User: The target is bacterial NADH dehydrogenase.

Target sequence: MRWAEEISREEWGKIDQVIDKYSERHGALIPVLKEVQDICGYLPKKVQHRIAQGLHLPSSQVYGVVSFYTFFTTIPRGKYIIRVCLGTACYVKGSKQILDNLQRELKVEVGGITLDRKFSLESVRCLGACGLAPVLVVGHDTYGMVTPGKAIEIVRSYP

Starting minibinder: HPRKLTEEQLERLVEFAIVQLVRLKESGASEEAVFELGMELKRLLARYEGGEADDEIYEQAERLIRKIGRNLGDEERAERLLREMDEYVFPDD

Co-folded model of the target and the binder:
């Protein structure tokens, strides 16, 4: 469980570079948090503490901002977020089978993250593209009329 | 101050507003007041995320900060917070 949540040495190096980039700037907390979340996908307490130290801010202030602003998350997220639509139109056309295949292939349950932190798997009720059912979203890419086999091919194409 | 805020000024504005709401919650203000002001702050954040940079977003923040200041104390506290916000967002002015 905790091994999937660790921040790599390379990620720490990039995080420190972001902190240094903003260290002399007035009001740097929001941009640092955004760039750091882009690097490691989430803002765990270890990262928040490093940011607080580097920006000379109280840890409680950093935590308050991260906790209130829903743009930020403290839960580990994969590099790509896979969203499977389970709305009525998609469900009728086999989206549950797509979800089952993805869970088996990626060895992850819905709501989880793969061991290599490449994917987070989510289900959603409606993506607003019901005419394309079944719909699969990976990162920012939308795929329609997806079969369970095609879903596997799609996710395997991501680096 | 300018009619359009820079991205840096917007980031300072957003940070300031969030910090003040957190302080209000920690002060023991009523749950109803914190909830309602929190909803106003969420609407401000949505406008910021939508790319709004005009004086309307700054004026919305002023109204929110005034309300937070009144809840933390009185009109004098509200006026102090508004001055603090202006100095935080426009430190070179």
């Amino acid at each position: 469980m905790r091994w999937a949540e660790e921040i790599s040495r390379e990620e720490w190096g990039k995080i420190d570079q972001v902190i240094d980039k903003y260290s002399e700037r007035h009001g740097a907390l929001i941009p640092v948090l955004k760039e750091v979340q882009d690097i490691c996908g989430y803002l765990p307490k270890k990262v928040q503490h490093r940011i607080a130290q580097g920006l000379h801010l109280p840890s409680s202030q950093v935590y308050g901002v991260v906790s209130f602003y829903t743009f930020f998350t403290t839960i580990p997220r994969g590099k790509y977020i896979i969203r499977v639509c389970l709305g009525t139109a998609c469900y009728v056309k086999g989206s549950k089978q797509i979800l089952d295949n993805l869970q088996r292939e990626l060895k992850v349950e819905v709501g989880g993250i793969t061991l290599d932190r490449k994917f987070s798997l989510e289900s959603v009720r409606c993506l607003g593209a019901c005419g394309l059912a079944p719909v699969l979203v990976v990162g920012h890419d939308t795929y329609g009329m997806v079969t369970p086999g095609k879903a596997i091919e799609i996710v395997r194409s991501y680096p | 101050h300018p009619r359009k805020l820079t991205e840096e000024q917007l980031e300072r504005l957003v940070e300031f507003a969030i910090v003040q709401l957190v302080r209000l919650k920690e002060s023991g203000a009523s749950e109803e007041a914190v909830f309602e002001l929190g909803m106003e702050l969420k609407r401000l954040l949505a406008r910021y995320e939508g790319g709004e940079a005009d004086d309307e977003i700054y004026e919305q923040a002023e109204r929110l900060i005034r309300k937070i200041g009144r809840n933390l104390g009185d009109e004098e506290r509200a006026e102090r917070l508004l001055r603090e916000m202006d100095e935080y967002v426009f430190p070179d002015d």

Advisor: The structures and binding effects that follow are all computed, and none is measured.

User: Is the binder edit K42V likely to harm binding?

Advisor: Yes, it is likely harmful. Lys42, in binder helix 2, lies against target Phe68, whereas valine hardly reaches the ring. The long hydrocarbon stem of lysine probably supplies packing that a short, branched side chain cannot.

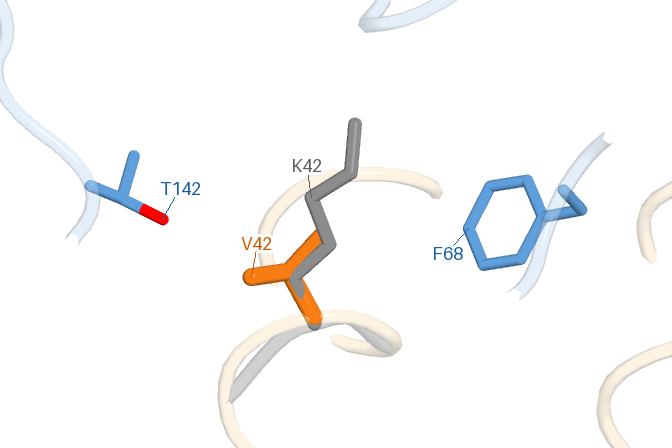
K42V near target Phe68 and Thr142, with the old side chain gray, the new one orange and target residues blue. In every panel, a dashed line is a polar contact in that particular model; only those that persist from model to model count as bonds in the text.

User: What affinity change is expected for E11T/E15D?

Advisor: A large predicted decrease. In binder helix 1, Glu11 forms a salt bridge with target Arg25 and touches Pro31, while Glu15 meets target Leu29 and hydrogen-bonds to Gln61. The variant has no reliable pose. Both replacements may be too short, but their effects cannot be separated.

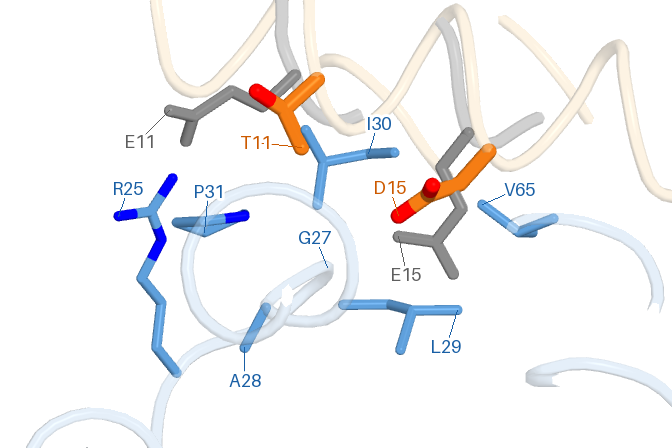
E11T/E15D overlaid on the parent pose, near target Arg25, Leu29 and Pro31.

User: I need a binder at least as good as the parent sequence. Does K25R/Y88F clear that bar?

Advisor: Yes, it is predicted to surpass it, and becomes the parent sequence. Neither residue at binder position 25 makes a steady contact here. Phe88, in helix 4, keeps tyrosine's packing against target His26 and Gly27 and its backbone hydrogen bond to His26, so the contacts leave the gain unexplained.

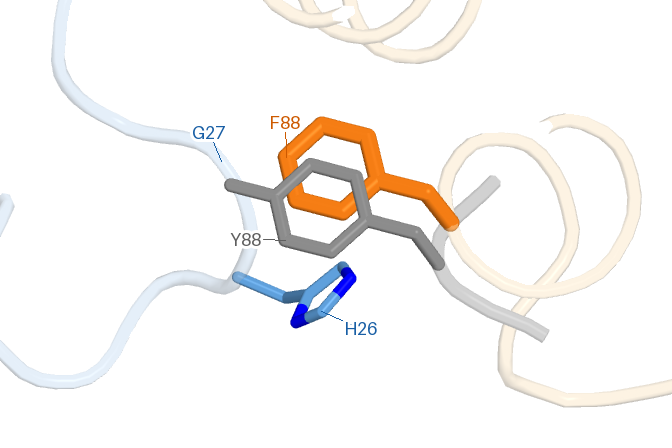
Y88F beside target His26 and Gly27.

User: Would L45M bind better or worse than the parent sequence?

Advisor: Worse, in the prediction. Both side chains sit in binder helix 2 against target Phe68 and Tyr69. With the partners unchanged, I can only infer that compact leucine fits these rings better than flexible methionine.

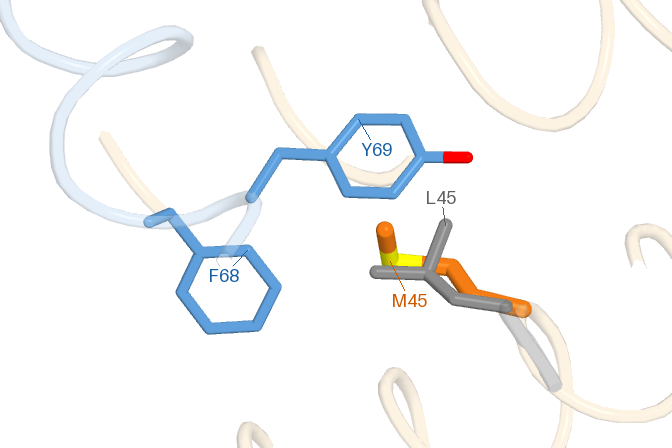
L45M against target Phe68 and Tyr69.

User: Is E11Y/F88E likely to hurt binding?

Advisor: Yes, likely severely, and no dependable pose emerges. The edits remove the binder's acidic partner at position 11 for target Arg25 and replace the ring against target His26 and Gly27 with a charge. Either could be responsible.

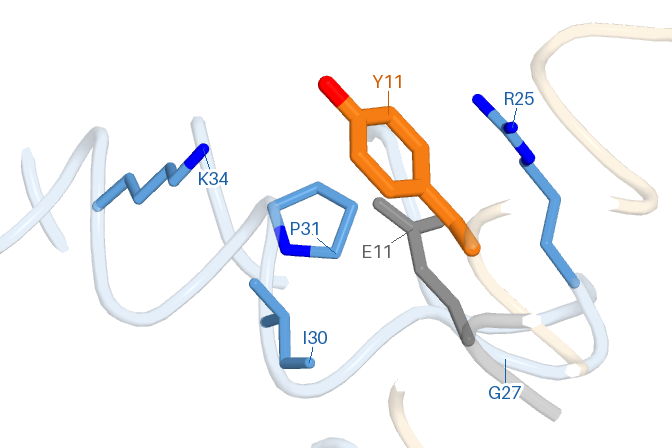
E11Y near target Arg25, Pro31 and Lys34.

User: What is the expected affinity change for F88Y?

Advisor: A large computed decrease, although the contacts with target His26 and Gly27 persist and do not explain it. Restoring tyrosine leaves K25R as the only edit, which points to Phe88 as the source of the earlier gain. The ring's hydroxyl may be poorly accommodated.

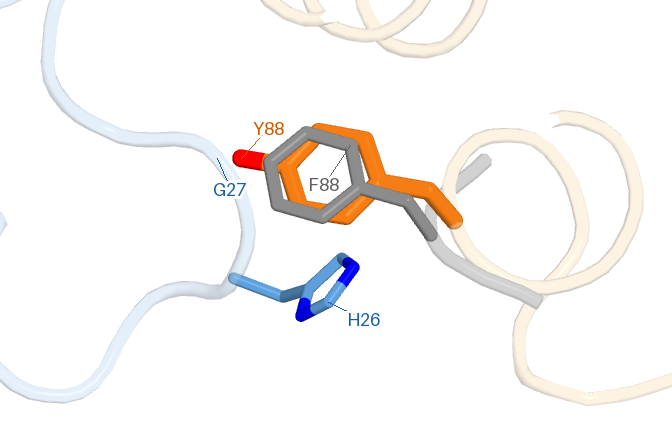
F88Y beside target His26 and Gly27.

User: Does E11Q at least match the parent sequence?

Advisor: No, it is predicted to fall short. Glutamine still touches target Pro31 but loses the salt bridge to target Arg25, and binder Glu8 stops packing against that arginine. Since the two side chains are similar in size, the negative charge seems to matter.

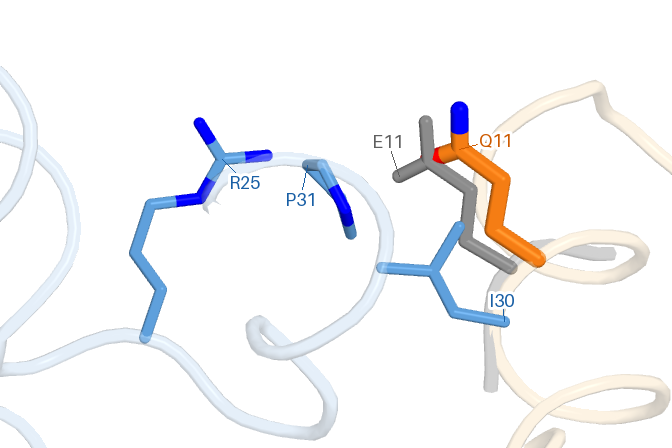
E11Q near target Arg25, Ile30 and Pro31.

User: Would L21F bind better or worse?

Advisor: Better, as modelled, so it joins the parent sequence. Leu21, in binder helix 1, already touches target Phe68. Phenylalanine keeps that partner and probably offers it a broader, aromatic surface.

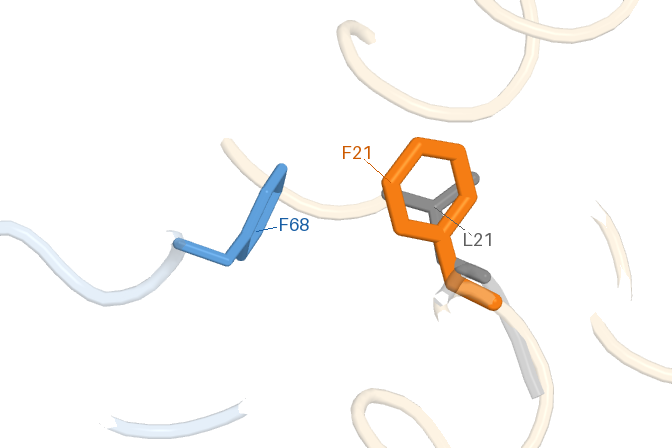
L21F against target Phe68.

User: Is R12L likely to be harmful?

Advisor: Yes, it is likely very harmful. Arg12, in binder helix 1, touches target His26 and hydrogen-bonds to its backbone, while leucine only touches it. Binder Phe88 also loses its hydrogen bond to His26 and its contact with Gly27, and binder Pro91 leaves His26. A new salt bridge from binder Glu7 to target Lys34 does not compensate. A hydrophobic residue here may unsettle how the binder meets this loop.

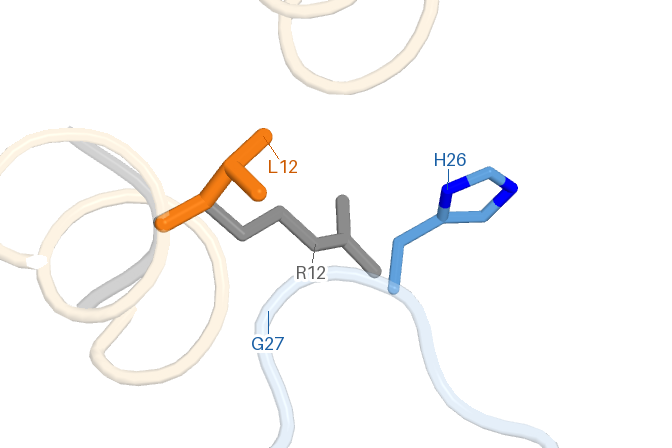
R12L beside target His26 and Gly27.

User: How is affinity expected to change with E8N?

Advisor: It is expected to decrease. The salt bridge from binder Glu8 to target Arg25 becomes a hydrogen bond from neutral asparagine, probably a weaker attraction. Binder Glu15 gains contact with target Ile30, but Val14 loses it, and Arg12 loses its bond to the target's His26 backbone.

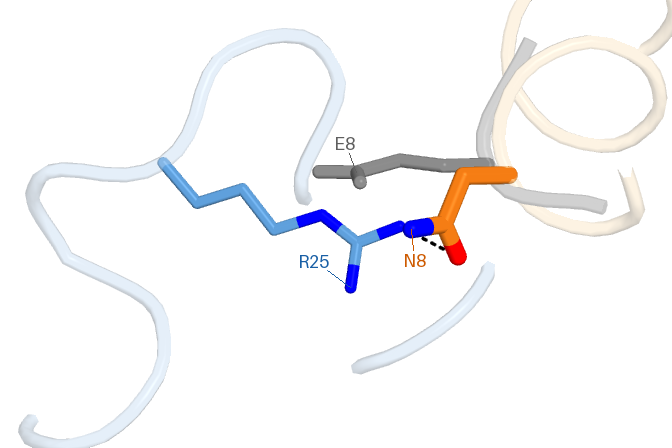
E8N beside target Arg25.

User: Is G38R/F88L at least as good as the parent sequence?

Advisor: No, it is predicted to fall far short, with no trustworthy pose. Gly38, in binder helix 2, only grazes target Phe68, and arginine might crowd that spot. Leucine at 88 might fit target His26 and Gly27 poorly. The pair does not reveal which matters.

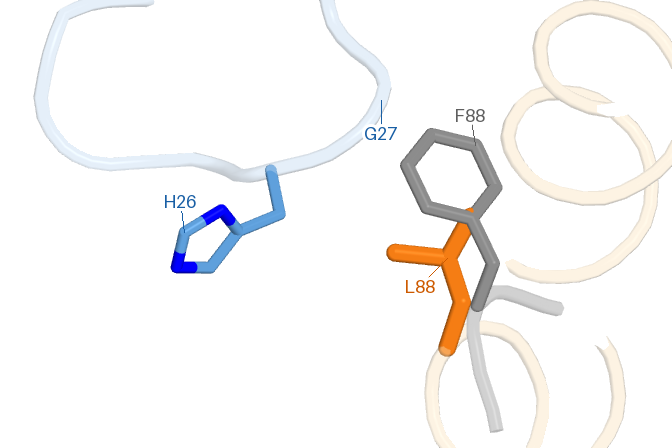
F88L beside target His26 and Gly27.

User: Would E15K bind better or worse?

Advisor: Much worse, by prediction, and its placement is uncertain. In the parent sequence, Glu15 lies against target Gly27 and Leu29 and hydrogen-bonds to the Leu29 backbone. A carboxylate can accept a bond from a backbone NH and lysine cannot, which may explain the loss.

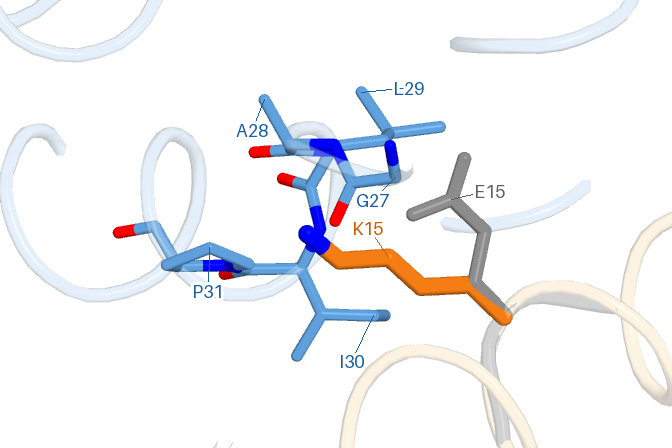
E15K overlaid on the parent pose, near target Gly27, Leu29 and Ile30.

User: Is R12Q likely to damage binding?

Advisor: No, it is likely neutral, and the parent sequence stays. Glutamine keeps the hydrogen bond to the target's His26 backbone, though not the packing. Binder Glu11 gains a salt bridge to target Lys34, and Glu15 takes over target Ile30 from Val14. Position 12 apparently needs no positive charge.

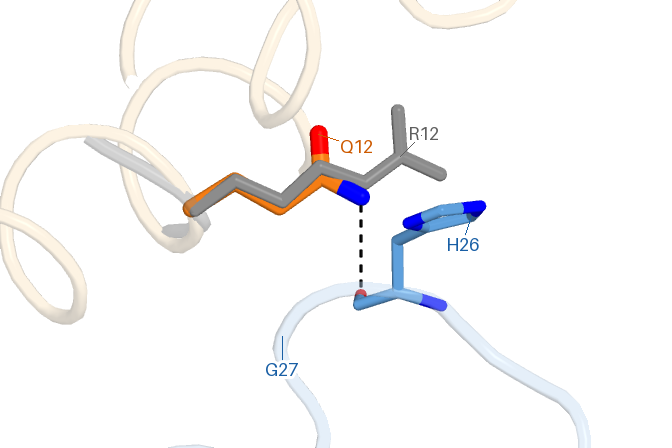
R12Q beside target His26 and Gly27.

User: What affinity change is expected for L45Y?

Advisor: A large predicted decrease, with no convincing pose. Binder Leu45 nestles against target Phe68 and Tyr69, where tyrosine may be too bulky. Together with the methionine result, this suggests a site that is particular about shape.

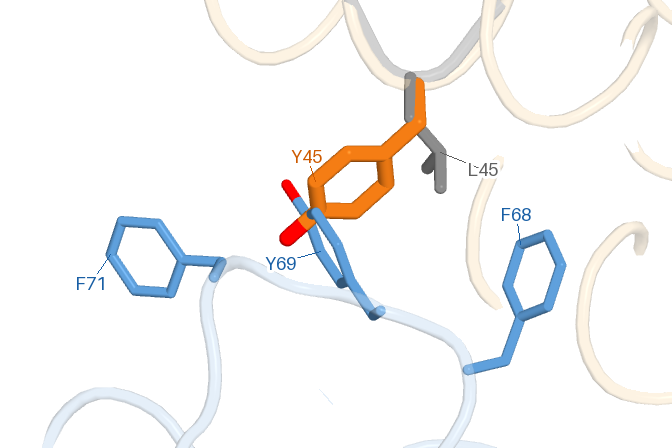
L45Y overlaid on the parent pose, near target Phe68, Tyr69 and Phe71.

User: Does I18L hold up against the parent sequence?

Advisor: Yes, it is predicted to surpass it and is carried forward. Ile18, in binder helix 1, touches target Val65 and Tyr69, while leucine also reaches Ile30 and Phe68. Branching farther from the backbone probably fills this hydrophobic patch better. Binder Glu11 also pairs with target Lys34, and Glu15 gains packing and a backbone hydrogen bond at target Ile30. Binder Val14 and Arg12 lose their packing against Ile30 and His26, respectively.

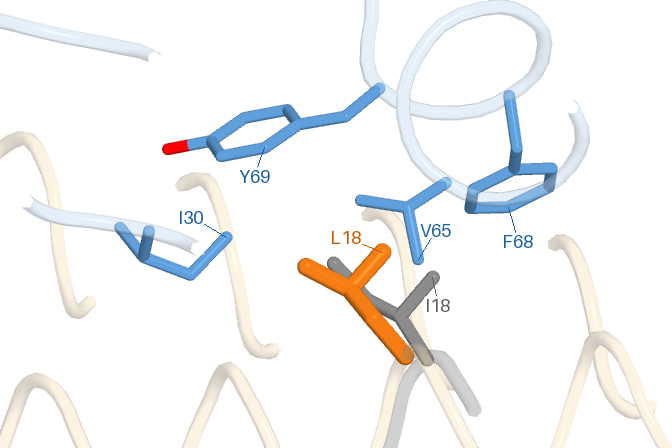
I18L among target Ile30, Val65, Phe68 and Tyr69.

User: Would F88Q bind better or worse?

Advisor: Neither: it is predicted to bind about the same, and is not kept. Glutamine retains target Gly27 but loses both contacts with His26. Binder Tyr48 stops packing against target Lys34, and Arg12 approaches the like-charged target Arg25. A new bond from binder Glu15 to the target's Ala28 backbone may offset these costs. A ring at 88 thus seems optional.

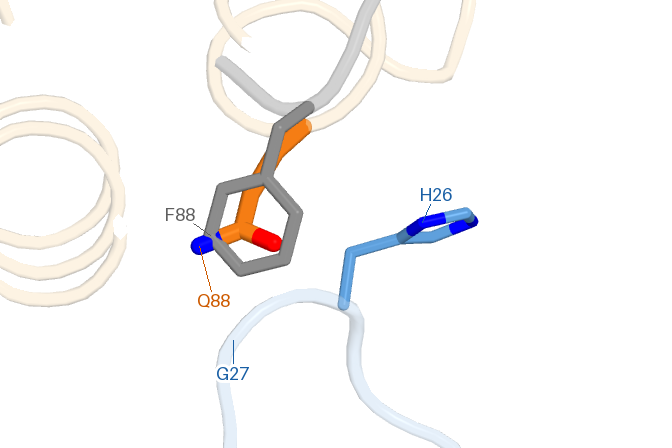
F88Q beside target His26 and Gly27.

User: Is R12E likely to be harmful?

Advisor: No, it is likely neutral, so Arg12 stays. Glutamate touches target His26 but gives up the backbone hydrogen bond, which therefore looks dispensable. The tolerated residues here are all long and polar, whatever their charge.

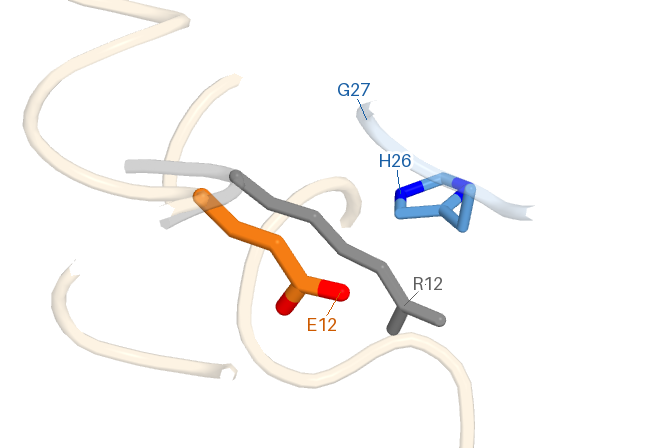
R12E beside target His26 and Gly27.

User: What is the expected affinity change for K42Y?

Advisor: A predicted decrease. Tyrosine contacts target Leu127 instead of Phe68, and binder Tyr48 loses its packing against target Lys34. As with valine, giving up Phe68 appears costly.

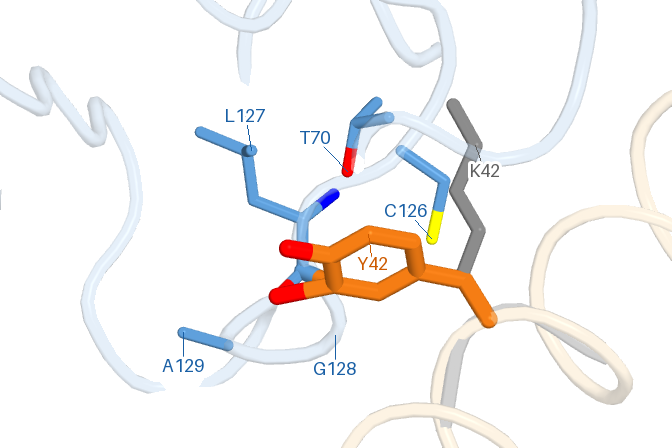
K42Y near target Cys126, Leu127 and Gly128.

User: Which design is best overall, and what does this target want?

Advisor: The best carries I18L/L21F/K25R/Y88F. It has a confidently modelled interface and is predicted to bind far better than the starting design.

Final sequence: HPRKLTEEQLERLVEFALVQFVRLRESGASEEAVFELGMELKRLLARYEGGEADDEIYEQAERLIRKIGRNLGDEERAERLLREMDEFVFPDD

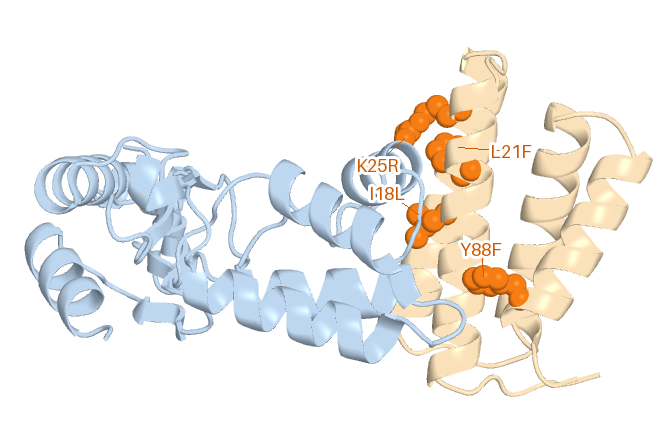
The final complex, with the target pale blue, the binder pale orange and the changed side chains as orange spheres.

The predictions favor closely fitted packing around target Phe68 and Tyr69: leucine at binder positions 18 and 45, phenylalanine at 21 and lysine at 42. Binder Leu41 adds to this patch, and Glu49 hydrogen-bonds to Tyr69.

They also favor glutamates at binder positions 8, 11 and 15, which in the final model meet target Arg25, Lys34 and the Leu29–Ile30 backbone, respectively. Near target His26, they favor a long polar residue at binder position 12 and phenylalanine or glutamine at 88.

They argue against neutralizing Glu8 or Glu11, reversing the charge at 15, leucine at 12, tyrosine at 88, valine or tyrosine at 42, and methionine or tyrosine at 45.